Interviewer: What is the target?

Designer: A carrier domain-containing protein from the Terrabacteria group, possibly just one domain of it. The site is a mostly helical surface mixing acidic and hydrophobic side chains.

Interviewer: The target sequence is: MADERNEVLDAIRTRVASLTGKDASEFSEDTSFKDLQLKSVQYSQLTTYLEDEFDAEVPYMTFRRKETFGDAADYVVELLDM

The starting binder, a nanobody, is: QVQLQESGGGLVQAGESLRLSCAASGGTSSLRRMGWFRQAPGKEREFVASIRVSNGRTYAMDFVKGRFTISRDNSKNTLYLQMNSLKPEDTAVYYCAASRSVVRLRSDEIVDYWGQGTQVTVSS

Computed backbone of the complex, before any changes:
């Protein structure tokens, strides 16, 4: 559902904001993970958070390859529909 | 419109067990999460436990871990709360809750549907 994607996107924005000390309003679906220079531990903290938030498994290596917040949200939505 | 109907409440003595049921009817295919909340006299309603409908994963508050077990029968669209080793402080109205959100149910902010509540009273 469209609301499902927005809920996942909001969770990604919220967690990345917490991890980087920034405001979630700075991020959108077009925000690039590469531009934020997240470290491996921060990626792991993000995937663990999403697994907890949505009661799902989020494969780290596949998640890590997503370029934007939108791409990552689309991937997690796909996992929730399994 | 989803409707939730609780049953199984009552008066029990401390240390006894009780099983609550919540029958869901209506447009239940939209539900992603179900759970239980409780409200003791003079207190705010508080989250107890929840389950993800699609995969059965559960989440429960520390104050009930080891004593309460949430479960769901997919074929009957019925949610259960098995309450063991009951204490007087478990006395409350217990509410069934359901949500269309994919976010884990742990607060009332995302609850879309509430039951009418069932009273559980635990005497010492």
């Amino acid at each position: 559902m469209a609301d499902e994607r927005n809920e996942v996107l909001d969770a990604i924005r919220t967690r990345v904001a917490s991890l980087t000390g920034k405001d979630a309003s700075e991020f959108s679906e077009d925000t690039s993970f590469k531009d934020l220079q997240l470290k491996s531990v921060q990626y792991s903290q993000l995937t663990t958070y999403l697994e907890d938030e949505f009661d799902a498994e989020v494969p780290y290596m596949t998640f890590r390859r997503k370029e934007t917040f939108g791409d990552a949200a689309d991937y997690v939505v796909e996992l929730l529909d399994m | 419109q989803v409707q939730l109907q609780e049953s199984g409440g009552g008066l029990v003595q401390a240390g006894e067990s009780l099983r609550l049921s919540c029958a869901a009817s209506g447009g239940t295919s939209s539900l992603r999460r179900m759970g239980w909340f409780r409200q003791a006299p003079g207190k705010e309603r508080e989250f107890v436990a929840s389950i993800r409908v699609s995969n059965g994963r559960t989440y429960a508050m520390d104050f009930v871990k080891g004593r309460f077990t949430i479960s769901r029968d997919n074929s009957k669209n019925t949610l259960y709360l098995q309450m063991n080793s009951l204490k007087p402080e478990d006395t409350a109205v217990y509410y069934c809750a359901a949500s269309r959100s994919v976010v884990r149910l742990r607060s009332d902010e995302i609850v879309d549907y509430w039951g009418q509540g069932t009273q559980v009273t635990v005497s010492s």

How are substitutions judged?

Designer: Structures and binding changes alike are computed predictions, not lab measurements. Each round modifies the parent sequence, meaning the best design so far. Numbering is sequential along each chain.

Interviewer: Does R104->P, in CDR3, improve complementarity with the target?

Designer: No, predicted binding worsens, so the parent sequence stays. Neither version docks convincingly, so contacts cannot explain why.

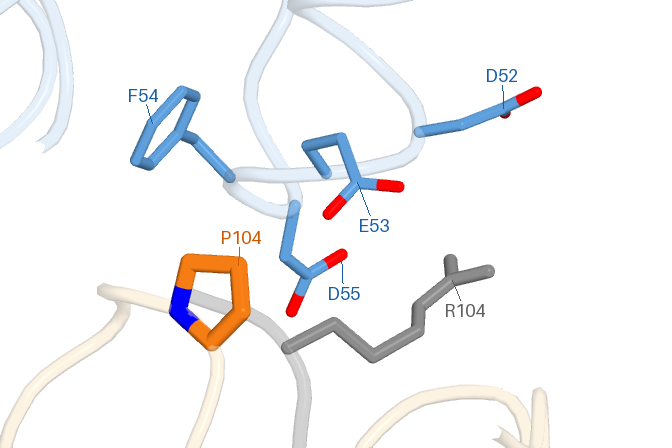
R104->P near target D52, E53, F54 and D55, with the old side chain gray, the new one orange and target residues blue. Throughout, dashed lines are the polar contacts of just the one model drawn; only those that persist from model to model count as bonds in the text.

Interviewer: Does R52->L/N55->S, in CDR2, leave binding unchanged?

Designer: No, predicted binding goes down, and both substitutions are dropped. The nanobody's placement remains too uncertain to interpret.

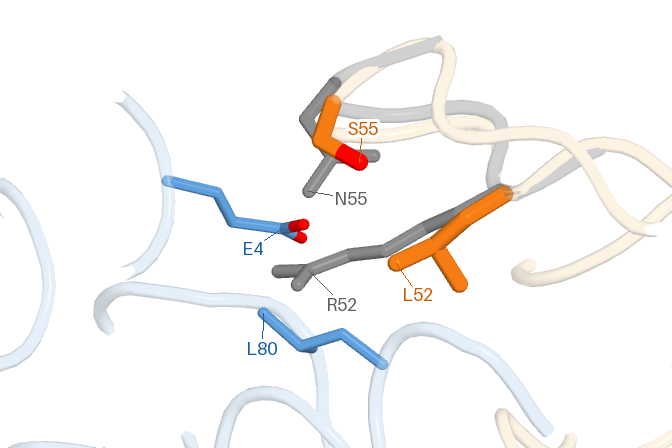
R52->L/N55->S near target E4 and L80, with the old binder laid onto the new pose.

Interviewer: V103->R in CDR3: good idea or bad idea for binding?

Designer: Good idea; predicted affinity rises sharply, and this becomes the parent sequence. The nanobody now has a credible position, with its R103 lying against target E53 and F54 and forming a salt bridge to E53. Arginine plausibly suits this spot because its long stem can cover a ring while its positive tip meets an acid.

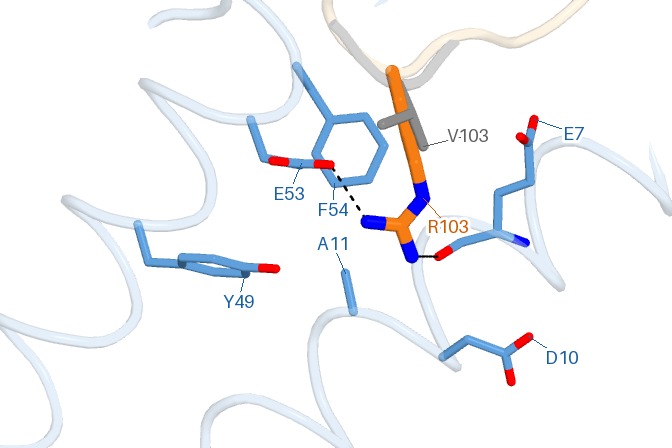
V103->R near target E7, Y49, E53 and F54.

Interviewer: Does R106->M, also in CDR3, improve the fit?

Designer: No, modelled binding worsens, so the arginine stays. It forms salt bridges with target D52 and E53, whereas neutral methionine finds no lasting partner. Binder R104 also loses its bridge to target D52.

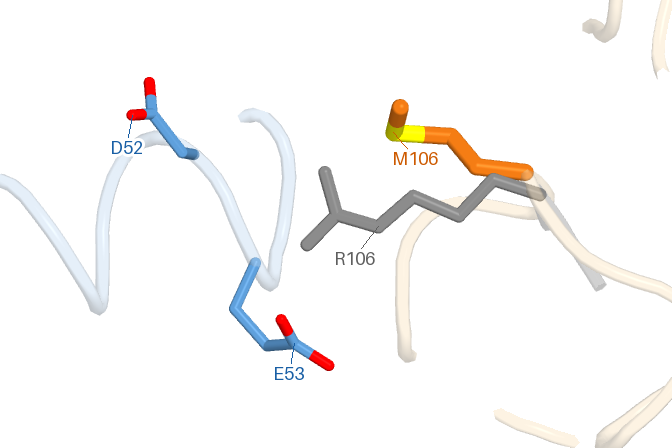
R106->M near target D52 and E53.

Interviewer: Does R103->F leave binding unchanged?

Designer: No, predicted binding falls steeply, and the substitution is discarded. Phenylalanine touches target E7 and A11 as well as E53 and F54, but cannot form the salt bridge. Elsewhere, binder N55 gains a hydrogen bond to the target's D55 backbone, and binder R32 stops resting on target E4. Broader packing apparently cannot replace the charge.

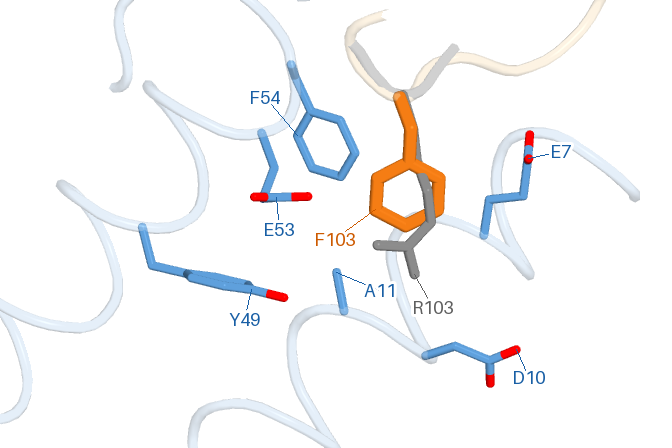
R103->F near target E7, A11, E53 and F54.

Interviewer: R52->K/V102->Y, spanning CDR2 and CDR3: good idea or bad?

Designer: Bad idea; expected binding drops, and neither is kept. Binder R52 hydrogen-bonds to the target backbone at D55 and L80, while lysine reaches F54 and D55. Tyrosine keeps valine's contacts with target E4, E7 and F54 but loses L80. Salt bridges from binder R32 to target E4 and binder R104 to target D52 also disappear. Either substitution could be responsible.

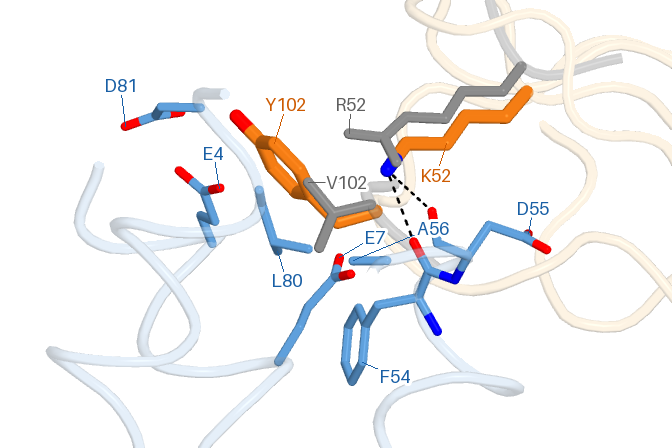
R52->K/V102->Y near target E4, E7, F54, D55 and L80.

Interviewer: Does R33->N, in CDR1, improve complementarity?

Designer: Yes, predicted binding improves, and N33 joins the parent sequence. Arginine bonds to the target's F54 backbone and pairs with its D55, while asparagine makes no stable contact. Binder R52 now packs against and pairs with target D55, releasing the L80 backbone, and binder R32 loses its packing against target E4. Perhaps removing one arginine eases crowding among positive charges, but the contacts do not settle it.

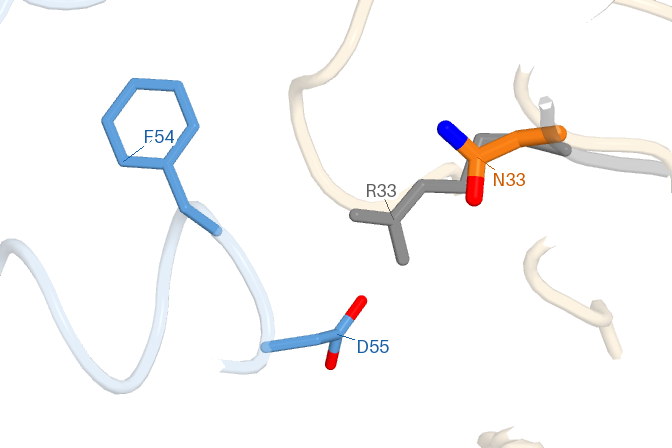
R33->N near target F54 and D55.

Interviewer: Does S107->T/E109->P, in CDR3, leave binding unchanged?

Designer: No, computed binding goes up, and both are carried forward. Neither position holds onto the target, before or after. However, binder R52 now leans on target L80, and binder S54 and N55 hydrogen-bond to that leucine's backbone, while binder R52 and R104 give up salt bridges to target D55. Proline may stiffen the loop, or removing glutamate may reduce repulsion, but the two substitutions cannot be separated.

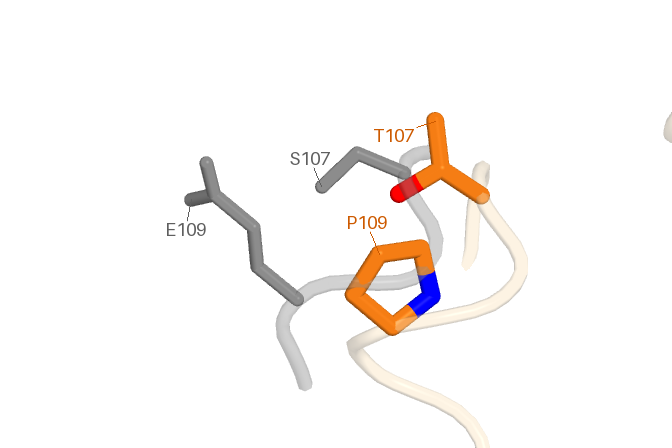
S107->T/E109->P, with no target residue near enough to draw.

Interviewer: N55->D in the binder's CDR2: good idea or bad?

Designer: Bad idea; predicted binding drops heavily, so asparagine stays. It bonds to the target's L80 backbone and touches M82, whereas aspartate holds neither. Binder R52 and S54 also let go of L80, and binder R32 loses its bridge to target E4, despite new contacts around target D55. Aspartate's side chain cannot donate a hydrogen bond, and its charge probably suits this acidic surface poorly.

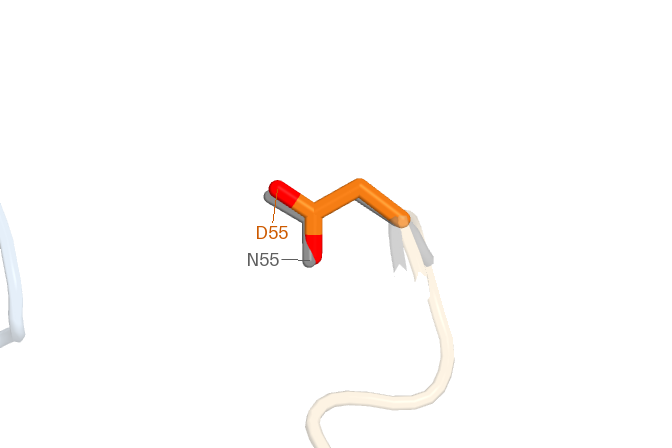
N55->D, with the old binder laid onto the new pose and no target residue near enough to draw.

Interviewer: Does the neighbouring S54->H improve the fit?

Designer: No, modelled binding worsens, and serine is retained. Histidine trades serine's hydrogen bond to the target's L80 backbone for one to D81. A small hydroxyl may fit better so close to the backbone.

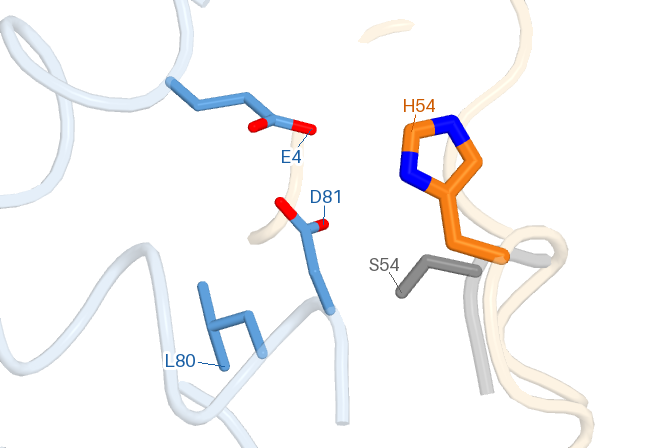
S54->H near target E4, L80 and D81.

Interviewer: Does the reversion R103->V leave binding unchanged?

Designer: No, predicted binding plunges, so arginine remains. Valine still sits against target E53 and F54, but without the salt bridge. Binder R52 and S54 lose target L80, and binder R104 shifts its packing from target E53 to D55, pairing with it. The charge seems to matter in this parent sequence too.

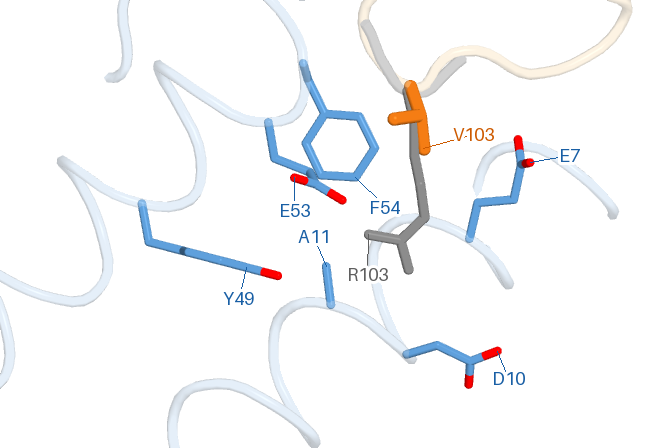
R103->V near target Y49, E53 and F54.

Interviewer: R52->S/R103->Y: good idea or bad?

Designer: Bad idea; expected affinity is far lower, and both are dropped. Serine only grazes target L80 and lacks arginine's bond to the target's F54 backbone. Tyrosine contacts target E7, E53 and F54 and bonds to the E7 backbone, but forfeits the salt bridge. Two positive charges go together, so neither takes sole blame.

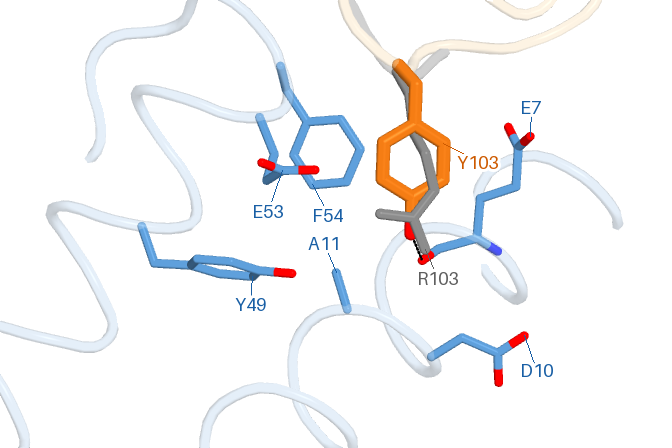
R103->Y near target E7, E53 and F54.

Interviewer: Does R103->G improve complementarity?

Designer: No, predicted binding is much worse, and the parent sequence stands. Lacking a side chain, glycine merely brushes target E7, E53 and F54, losing both arginine's packing and its salt bridge.

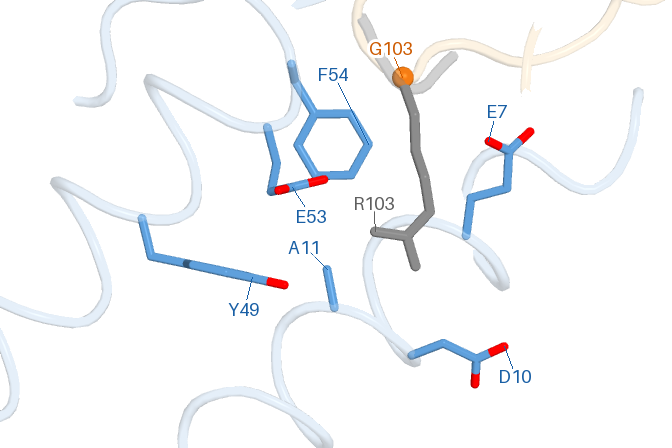
R103->G near target E7, E53 and F54.

Interviewer: Does S54->D/V102->N leave binding unchanged?

Designer: No, computed binding goes down sharply, and neither is kept. In the parent sequence, serine bonds to the target's L80 backbone and valine nestles among target E4, E7, F54 and L80. The variant cannot be placed reliably at all. An added acid or a polar group in a partly hydrophobic niche could each contribute.

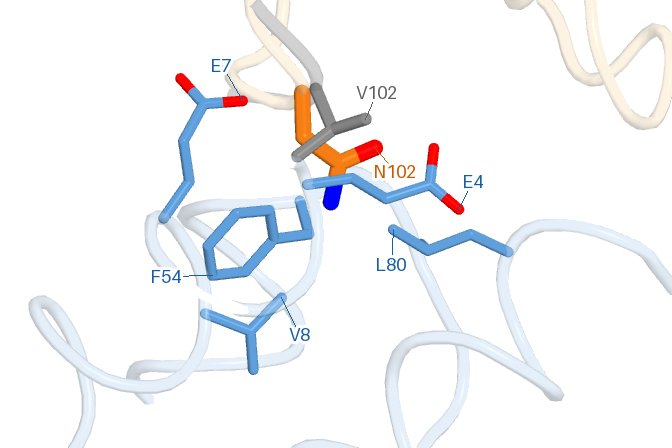
V102->N near target E4, E7, F54 and L80, with the variant laid onto the earlier design's pose.

Interviewer: R103->Q: good idea or bad?

Designer: Bad idea; predicted binding drops a long way, so arginine stays. Glutamine preserves the packing against target E53 and F54 and even hydrogen-bonds to E53. That suggests a neutral bond cannot stand in for the charged pair.

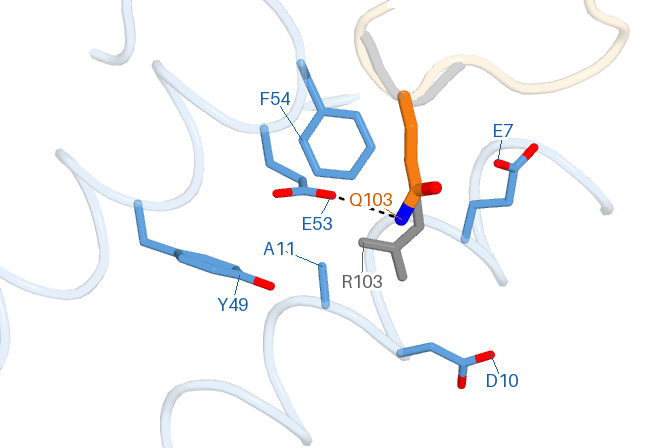
R103->Q near target Y49, E53 and F54.

Interviewer: Does R106->I improve the fit?

Designer: No, modelled binding worsens greatly, and it is discarded. In this parent sequence, binder R106 pairs with target D55, while isoleucine makes no persistent contact. Binder R104 also moves its packing from target E53 to D55. As with methionine, lost charge is the likely cause.

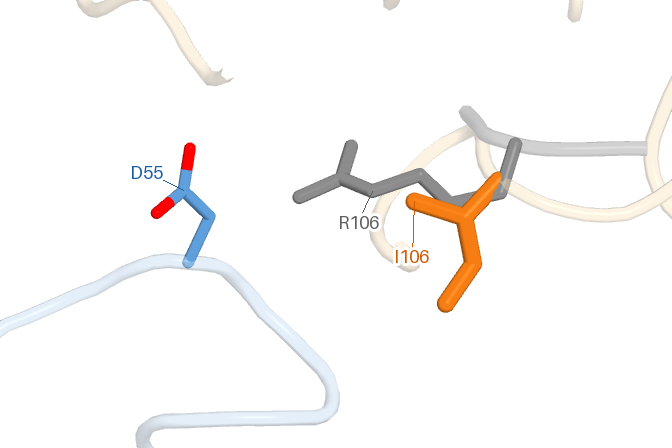
R106->I near target D55.

Interviewer: Which design is best overall?

Designer: The one carrying R33->N/V103->R/S107->T/E109->P, with a confidently modelled interface and far better predicted binding than the start. Its sequence is: QVQLQESGGGLVQAGESLRLSCAASGGTSSLRNMGWFRQAPGKEREFVASIRVSNGRTYAMDFVKGRFTISRDNSKNTLYLQMNSLKPEDTAVYYCAASRSVRRLRTDPIVDYWGQGTQVTVSS

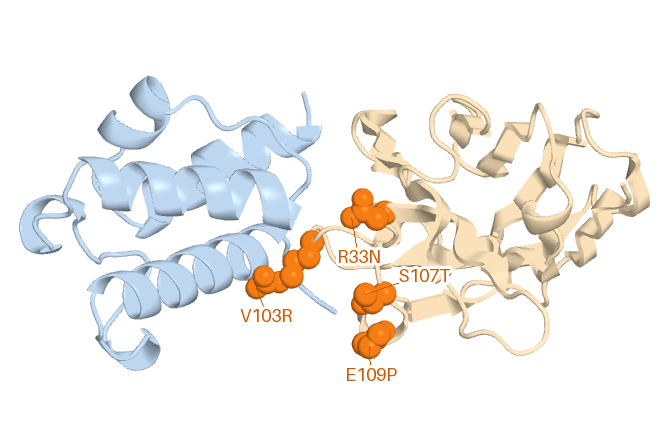
The final complex, with the target pale blue, the binder pale orange and side chains that differ from the start as orange spheres.

Interviewer: What does this target want from a binder?

Designer: The predictions favor arginines facing its acids. Binder R103, pairing with target E53 while covering F54, is the clearest case. Binder R106 pairs with target D55, binder R104 with target D52, and binder R32 with target E4.

They also favor compact, hydrophobic V102 against target F54 and L80, with its backbone and binder S101 bonding to target E7. In CDR2, R52 reaches the target's F54 backbone and L80, while the neutral donors S54 and N55 hold the L80 backbone.

They argue against uncharged residues at binder positions 103 and 106, histidine at 54 and aspartate at 55. Not every arginine is needed, though: position 33 does better as asparagine, even without a steady contact of its own.